# Substitutions in a nanobody against DsrE

The target is the archaeal sulfur reduction protein DsrE, or possibly one domain of it. The nanobody's site spans strands, loops and helices, with hydrophobic side chains bordered by acidic ones.

Target sequence: MTGKQLTLVSINGPYRDEAAFTLLRLAHAAKEKGITVNFFNYLDATVIGHKDQAPKEFPVIETIFGNILKKGLKKPKADAIACIKCTEARGVTKYQTEGVVIGGLYDLAEWISESDKTVMLG

Starting nanobody: EVQLVESGGGLVQPGGSLRLSCAASGRTSNVYAMGWYRQAPGKGRELVAGIRTISDRTGYADSVKGRFTISRDNAKNTLYLQMNSLRPEDTAVYYCAFLLYYSGDFDPSDVNYWGQGTLVTVSS

Modelled complex:
Amino acid sequence: MTGKQLTLVSINGPYRDEAAFTLLRLAHAAKEKGITVNFFNYLDATVIGHKDQAPKEFPVIETIFGNILKKGLKKPKADAIACIKCTEARGVTKYQTEGVVIGGLYDLAEWISESDKTVMLG
Amino acid sequence: EVQLVESGGGLVQPGGSLRLSCAASGRTSNVYAMGWYRQAPGKGRELVAGIRTISDRTGYADSVKGRFTISRDNAKNTLYLQMNSLRPEDTAVYYCAFLLYYSGDFDPSDVNYWGQGTLVTVSS
């Protein structure tokens, strides 16, 4: 374990462009290098963790995201927060996959201050 | 649904110690924060200690800082409060609490699940 910490701030919703999938691929690569990953899902990206997604023409992004958060991720760990105001505005607060915590900008500020790098893609 | 059961309360002399436990059952994977609150007779519930599930950051009321320690055991789904150097003013019913969502200030009205409470009496 390198002790390094990367915070990823996701803005774009899934299935619109590659941004959400690219962030997940970046998270996977970072974990393979021993980097702890923090996900903060903001705005439309709060849909990434929604449990009931069923895209016909795309991989189900919630499954990919959930696997990064769960058992496929022995170390380093990956934690996820979805913004409370963003989830409330979209009606998805109560429908987030296992391991997603509903937080706020205070939590993001703490993650930014703790992390070696913060990357926003969107 | 989360259910919370406290234990470990009792009668103790000033300067003594107690350890409170809170056993949680049900779905806890999406909980934002956990905490201990207390209510003295004739008063409202007040935050004693809290812990955030991401990062395990803790916070304490000024009146207990340095004397009380909040901790948790994820494998046993249990929250603890170690209370040292107890004083008569610590006498209260202590409640375990889980918050599902960001609340900003841990106001008791933002608590989603309460335990039944366990009485701590600090008296000669």
């Amino acid at each position: 374990m390198t002790g390094k910490q990367l915070t990823l701030v996701s803005i774009n919703g899934p299935y619109r462009d590659e941004a959400a999938f690219t962030l997940l691929r970046l998270a996977h690569a970072a974990k393979e290098k021993g980097i702890t990953v923090n996900f903060f899902n903001y705005l439309d990206a709060t849909v990434i963790g929604h449990k009931d997604q069923a895209p016909k023409e795309f991989p189900v992004i919630e499954t990919i995201f959930g696997n990064i958060l769960k058992k496929g991720l022995k170390k380093p760990k990956a934690d996820a927060i979805a913004c409370i105001k963003c989830t409330e505005a979209r009606g998805v607060t109560k429908y987030q996959t296992e391991g997603v915590v509903i937080g706020g900008l205070y939590d993001l500020a703490e993650w930014i201050s703790e992390s070696d790098k913060t990357v926003m893609l969107g | 649904e989360v259910q919370l059961v406290e234990s470990g309360g009792g009668l103790v002399q000033p300067g003594g110690s107690l350890r409170l436990s809170c056993a949680a059952s049900g779905r806890t994977s999406n909980v934002y924060a956990m905490g201990w609150y207390r209510q003295a007779p004739g008063k409202g519930r007040e935050l004693v200690a809290g812990i955030r599930t991401i990062s395990d950051r803790t916070g304490y009321a000024d009146s207990v800082k340095g004397r009380f320690t909040i901790s948790r055991d994820n494998a046993k789904n249990t929250l603890y409060l170690q209370m040292n150097s107890l004083r008569p003013e610590d006498t209260a019913v202590y409640y375990c609490a889980f918050l599902l969502y960001y609340s900003g200030d841990f106001d008791p009205s933002d608590v989603n699940y309460w335990g039944q409470g366990t009485l701590v009496t600090v008296s000669s």

All structures and outcomes here come from computation rather than measurement. Each variant is built on and compared with the reference, the best design so far.

## Y102V

Q: After Y102V, how well does the nanobody bind?

A: Far less well, by prediction. In CDR3, Tyr102 lies against the target's Ile84, Gly103, Gly104 and Tyr106, and shares a backbone hydrogen bond with its Ile102. The variant cannot be placed reliably, perhaps because valine covers less surface.

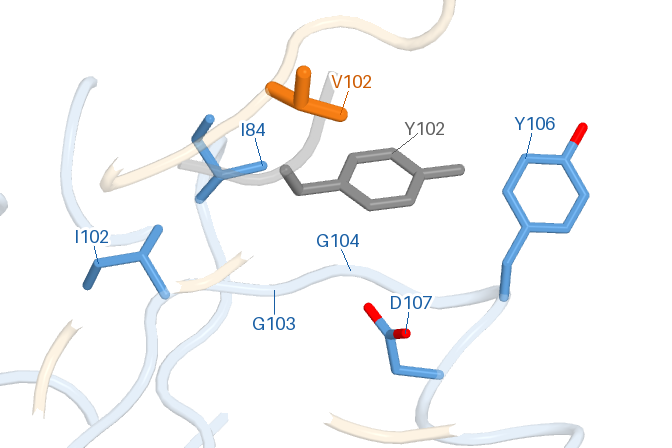
Y102V near target Ile84, Ile102 and Tyr106, with the old side chain gray, the new one orange and target residues blue. In every panel, a dashed line is a polar contact in that particular model; a bond that most other predictions lack is treated as absent in the text.

## Y32Q and R57K

Q: Do Y32Q and R57K damage the interface?

A: Yes, binding likely suffers badly. Tyr32 in CDR1 rests on target Val101 and Gly103 and hydrogen-bonds to Asp107, while Arg57 in CDR2 forms salt bridges with target Glu110 and Glu114. Lysine keeps the charge, so the lost ring is the likelier cause, but no dependable pose emerges.

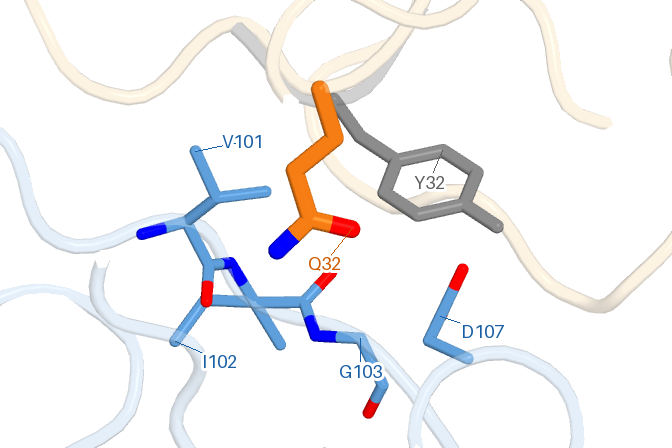
Y32Q overlaid on the reference pose, near target Val101, Gly103 and Asp107.

## I54H

Q: Is I54H worth making?

A: Probably not; binding is predicted to fall. Ile54 in CDR2 nestles among the target's Asp79, Ile81, Val101 and Trp111. Polar histidine may suit this largely hydrophobic patch poorly, though its placement is uncertain.

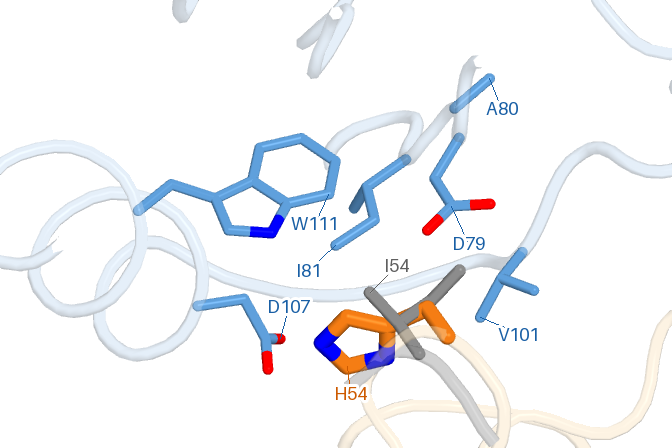
I54H among target Asp79, Ile81, Val101 and Trp111.

## T53V and Y101F

Q: Is binding worse or better with T53V and Y101F?

A: Far worse, as modelled. Thr53 in CDR2 only grazes target Val101, while Tyr101 in CDR3 leans on target Thr93 and Ile102. Each substitution removes a hydroxyl, but these contacts do not explain so large a loss, and the new pose is unresolved.

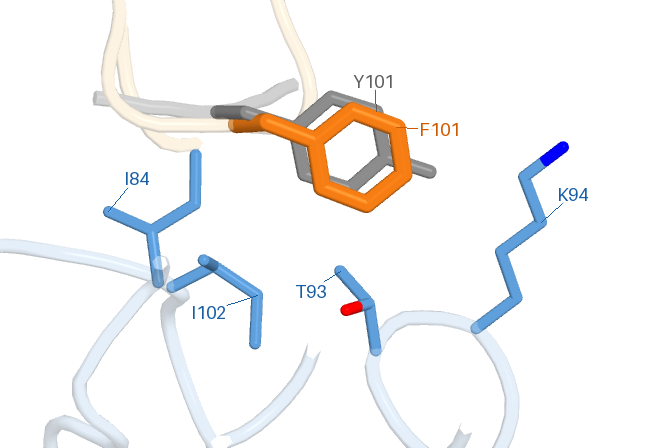
Y101F beside target Thr93 and Ile102.

## V31T and T53Y

Q: How well does the nanobody bind after V31T and T53Y?

A: Probably much less well than before. Val31 in CDR1 and Thr53 in CDR2 both just brush target Val101. Added polarity at the first or bulk at the second could disturb the loops, but there is no trustworthy pose to check.

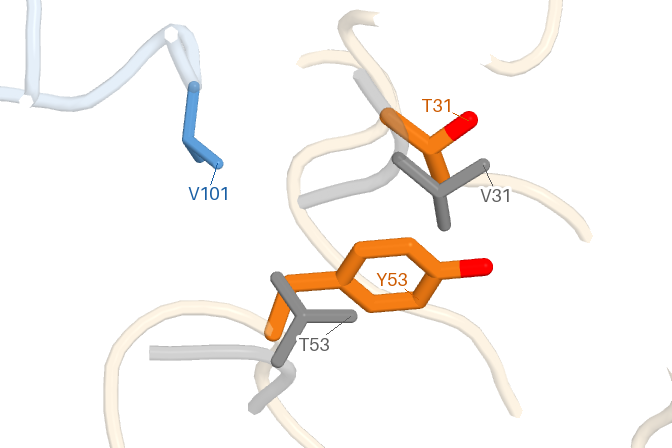
V31T and T53Y around target Val101.

## R57K

Q: Does R57K alone damage the interface?

A: No, binding likely holds. Lysine loses arginine's packing against target Glu110 but keeps the salt bridges to Glu110 and Glu114, suggesting that charge is what matters here. With no gain, the reference stays unchanged.

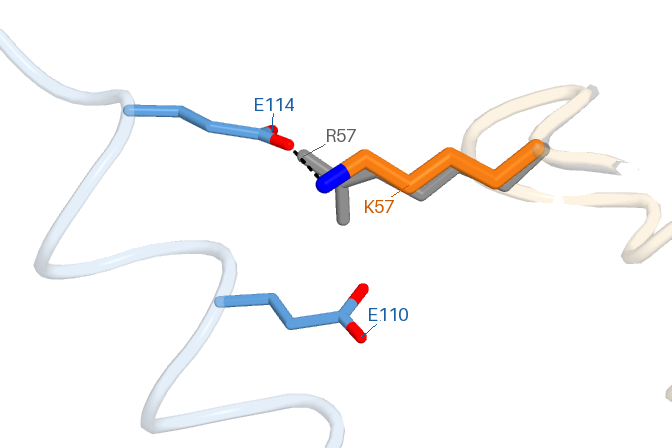
R57K beside target Glu110 and Glu114.

## Y32W and Y101L

Q: What about Y32W with Y101L: worth it?

A: Probably not; binding is predicted to fall steeply, with no clear pose. Tryptophan lacks the hydroxyl that binder Tyr32 offers target Asp107, and leucine removes the ring lying on target Thr93 and Ile102. Either could be responsible.

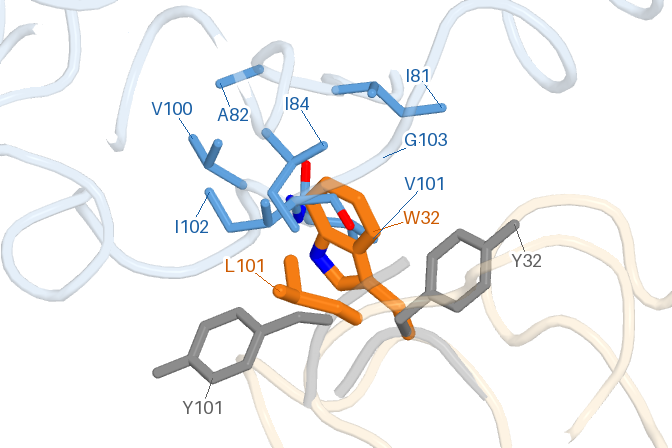
Y32W and Y101L overlaid on the reference pose, near target Ile84, Val101 and Ile102.

## N30L and Y101W

Q: Do N30L and Y101W make binding worse or better?

A: Much worse, by prediction. Asn30 in CDR1 hydrogen-bonds to the target backbone at Thr97 and Val100, which leucine's side chain cannot do. Tryptophan may also crowd target Thr93 and Ile102, though the variant's contacts remain uncertain.

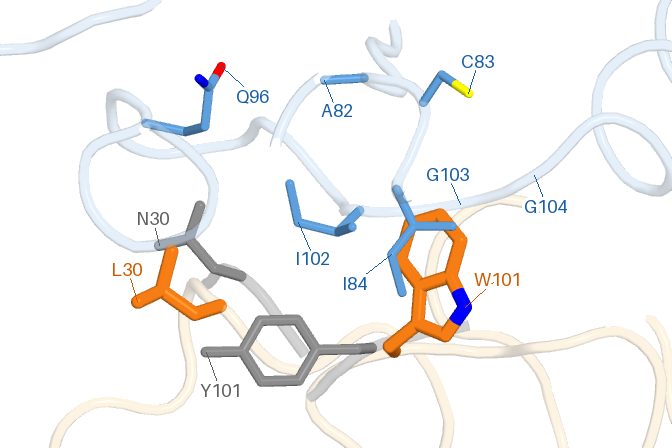
N30L and Y101W overlaid on the reference pose, near target Ile84, Gln96 and Ile102.

## R57K and Y101V

Q: After R57K and Y101V, how well does the nanobody bind?

A: Probably less well than before, and it finds no reliable placement. Since R57K alone is neutral, suspicion falls on valine, which may be too short to replace tyrosine against target Thr93.

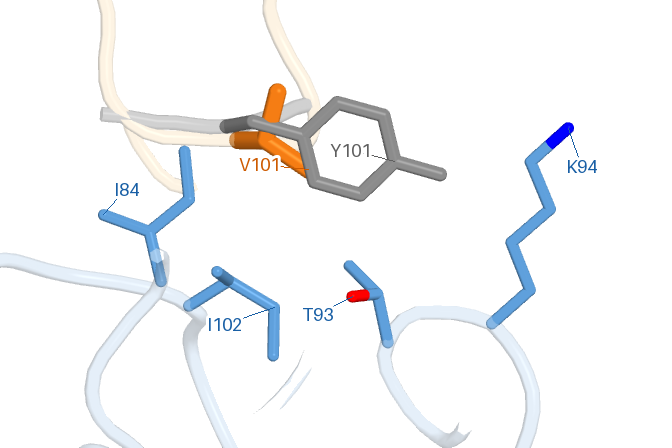
Y101V near target Ile84, Thr93 and Ile102.

## R52N and Y102W

Q: Would R52N and Y102W harm the interface?

A: Yes, binding likely suffers greatly. Arg52 in CDR2 touches target Tyr106 and pairs with the acidic Asp107 and Glu110. Asparagine gives up that charge, while tryptophan puts a larger ring where binder Tyr102 sits. The pose is unclear, and the two effects cannot be separated.

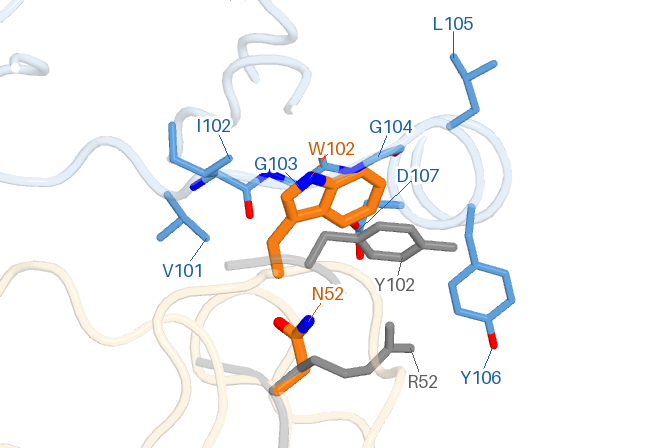
R52N and Y102W overlaid on the reference pose, near target Ile102, Tyr106 and Asp107.

## Y32R

Q: Is Y32R worthwhile?

A: Probably not; a large drop in binding is predicted. Arginine could in principle pair with target Asp107, yet no convincing pose results. Tyrosine's flat ring may fit over target Val101 and Gly103 in a way a flexible, charged chain cannot.

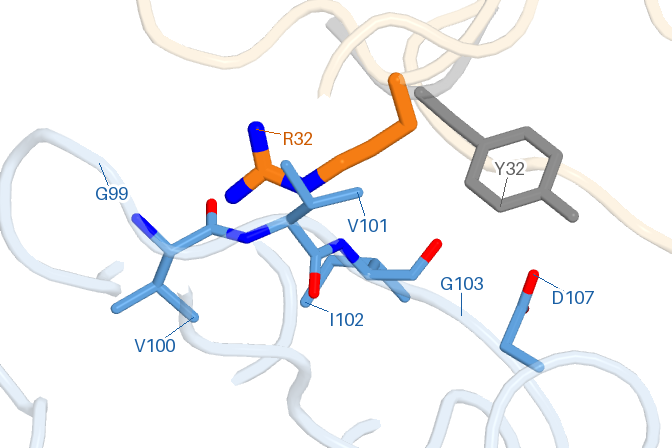
Y32R overlaid on the reference pose, near target Val101, Gly103 and Asp107.

## G104Y

Q: Is binding worse or better with G104Y?

A: Better, as modelled, and this variant becomes the reference. The binder's Gly104, in CDR3, has no lasting target contact, whereas tyrosine reaches target Tyr106. The gain comes even though binder Arg52 loses its salt bridges to target Asp107 and Glu110. The new packing may help, or replacing flexible glycine may steady the loop.

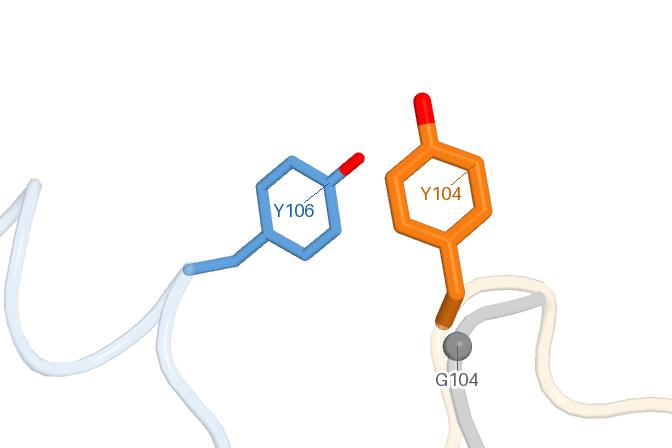
G104Y beside target Tyr106.

## Y101V

Q: With Y101V added to the new reference, how well does it bind?

A: Probably less well than before. Valine keeps contact with target Ile102 but trades Thr93 for Ile84. Hydrophobic contact alone apparently does not replace what tyrosine provides.

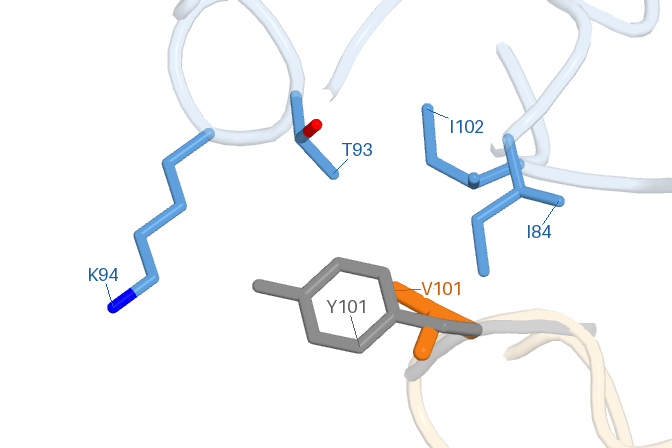
Y101V among target Ile84, Thr93 and Ile102.

## Y104E

Q: Does Y104E damage the interface?

A: No, binding likely holds, although glutamate loses the packing on target Tyr106 and finds no steady partner. The benefit of G104Y may therefore owe more to replacing glycine than to adding a ring. The reference keeps Tyr104.

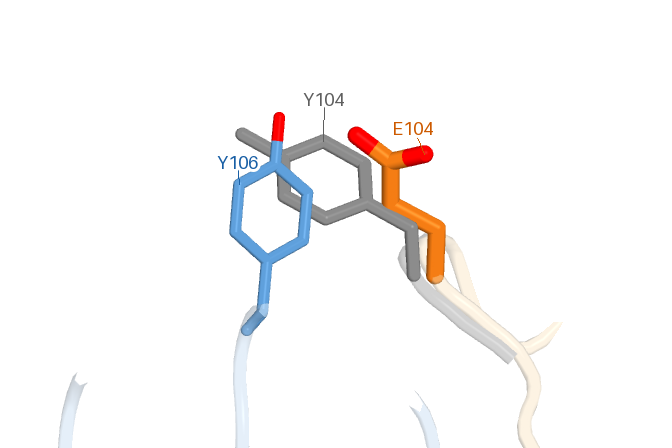
Y104E beside target Tyr106.

## S29Y and Y32F

Q: Are S29Y and Y32F worth making?

A: Probably not; weaker binding is expected. In CDR1, Tyr29 touches target Glu98 as serine does. Phe32 still covers target Val101 and Gly103 but loses the contact and hydrogen bond with Asp107, a plausible though unisolated cause. Elsewhere, binder Asn30 gains hydrogen bonds to the target backbone at Gln96 and Gly99, and binder Arg52 regains its bridge to target Asp107, without making up the loss.

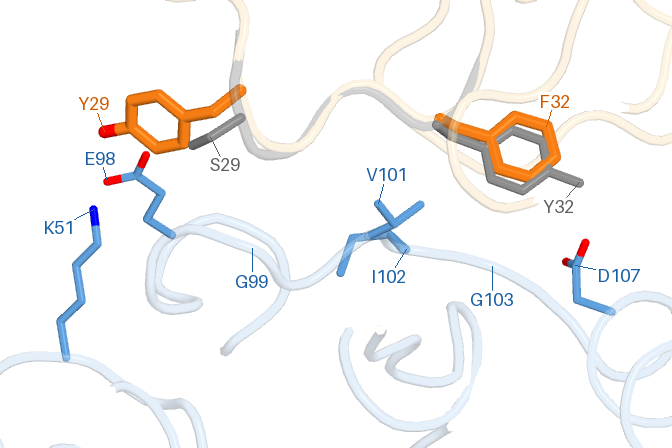
S29Y and Y32F near target Glu98, Val101, Gly103 and Asp107.

## Y101F

Q: Is binding worse or better with Y101F alone?

A: Worse, by prediction. Phenylalanine keeps the packing on target Thr93 and Ile102 and adds Lys94. Tyrosine's hydroxyl thus seems to matter, though the contacts do not show why.

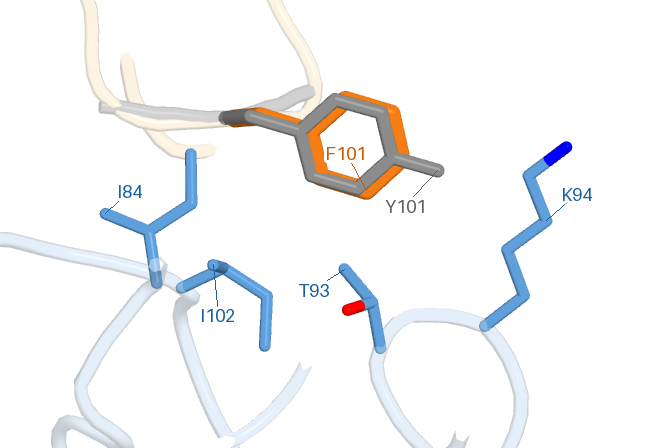
Y101F near target Thr93, Lys94 and Ile102.

## R57K and Y102V

Q: After R57K and Y102V, how well does the nanobody bind?

A: Probably better than before, and both substitutions are kept. Binder Lys57 holds the salt bridges to target Glu110 and Glu114. Binder Val102 gives up target Gly104 and Tyr106 but retains Ile84, Gly103 and the backbone hydrogen bond with Ile102. Meanwhile, binder Arg52 recovers its bridges to target Asp107 and Glu110.

On the starting design, R57K is neutral and Y102V is predicted to be very harmful. Perhaps binder Tyr104 now covers target Tyr106 and makes the ring at 102 dispensable, but neither substitution is tested alone on this reference.

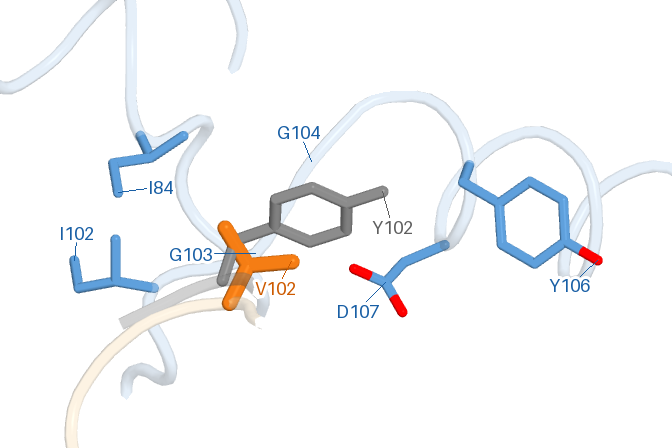
Y102V near target Ile84, Ile102, Gly103 and Tyr106.

## The design with R57K, Y102V and G104Y

The best design overall carries these three substitutions. It is predicted to bind far better than the start, with moderate confidence in the modelled interface, where its Tyr104 also hydrogen-bonds to target Asp107.

Final nanobody: EVQLVESGGGLVQPGGSLRLSCAASGRTSNVYAMGWYRQAPGKGRELVAGIRTISDKTGYADSVKGRFTISRDNAKNTLYLQMNSLRPEDTAVYYCAFLLYVSYDFDPSDVNYWGQGTLVTVSS

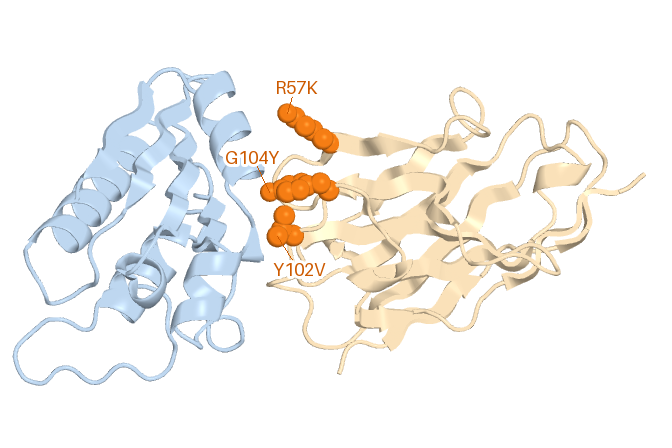
The final complex, with the target pale blue, the binder pale orange, and the R57K, Y102V and G104Y side chains as orange spheres.

## What DsrE wants from a binder

The predictions favor a hydrophobic center with polar partners around it. Binder Ile54 fills the patch by target Ile81 and Trp111, binder Tyr32 combines packing with a hydrogen bond to target Asp107, and binder Tyr101 covers target Thr93 and Ile102. The binder's Asn30 bonds to a target loop and its Arg52 faces an acidic helix, though neither is varied alone. At binder position 57, either arginine or lysine supplies the positive charge.

In CDR3, the predictions favor tyrosine or glutamate over glycine at 104, and valine at 102 succeeds only alongside Tyr104 and Lys57. They argue against histidine at 54 and against replacing Tyr32 or Tyr101, since every variant that does so fares worse, even when the replacement is another aromatic ring.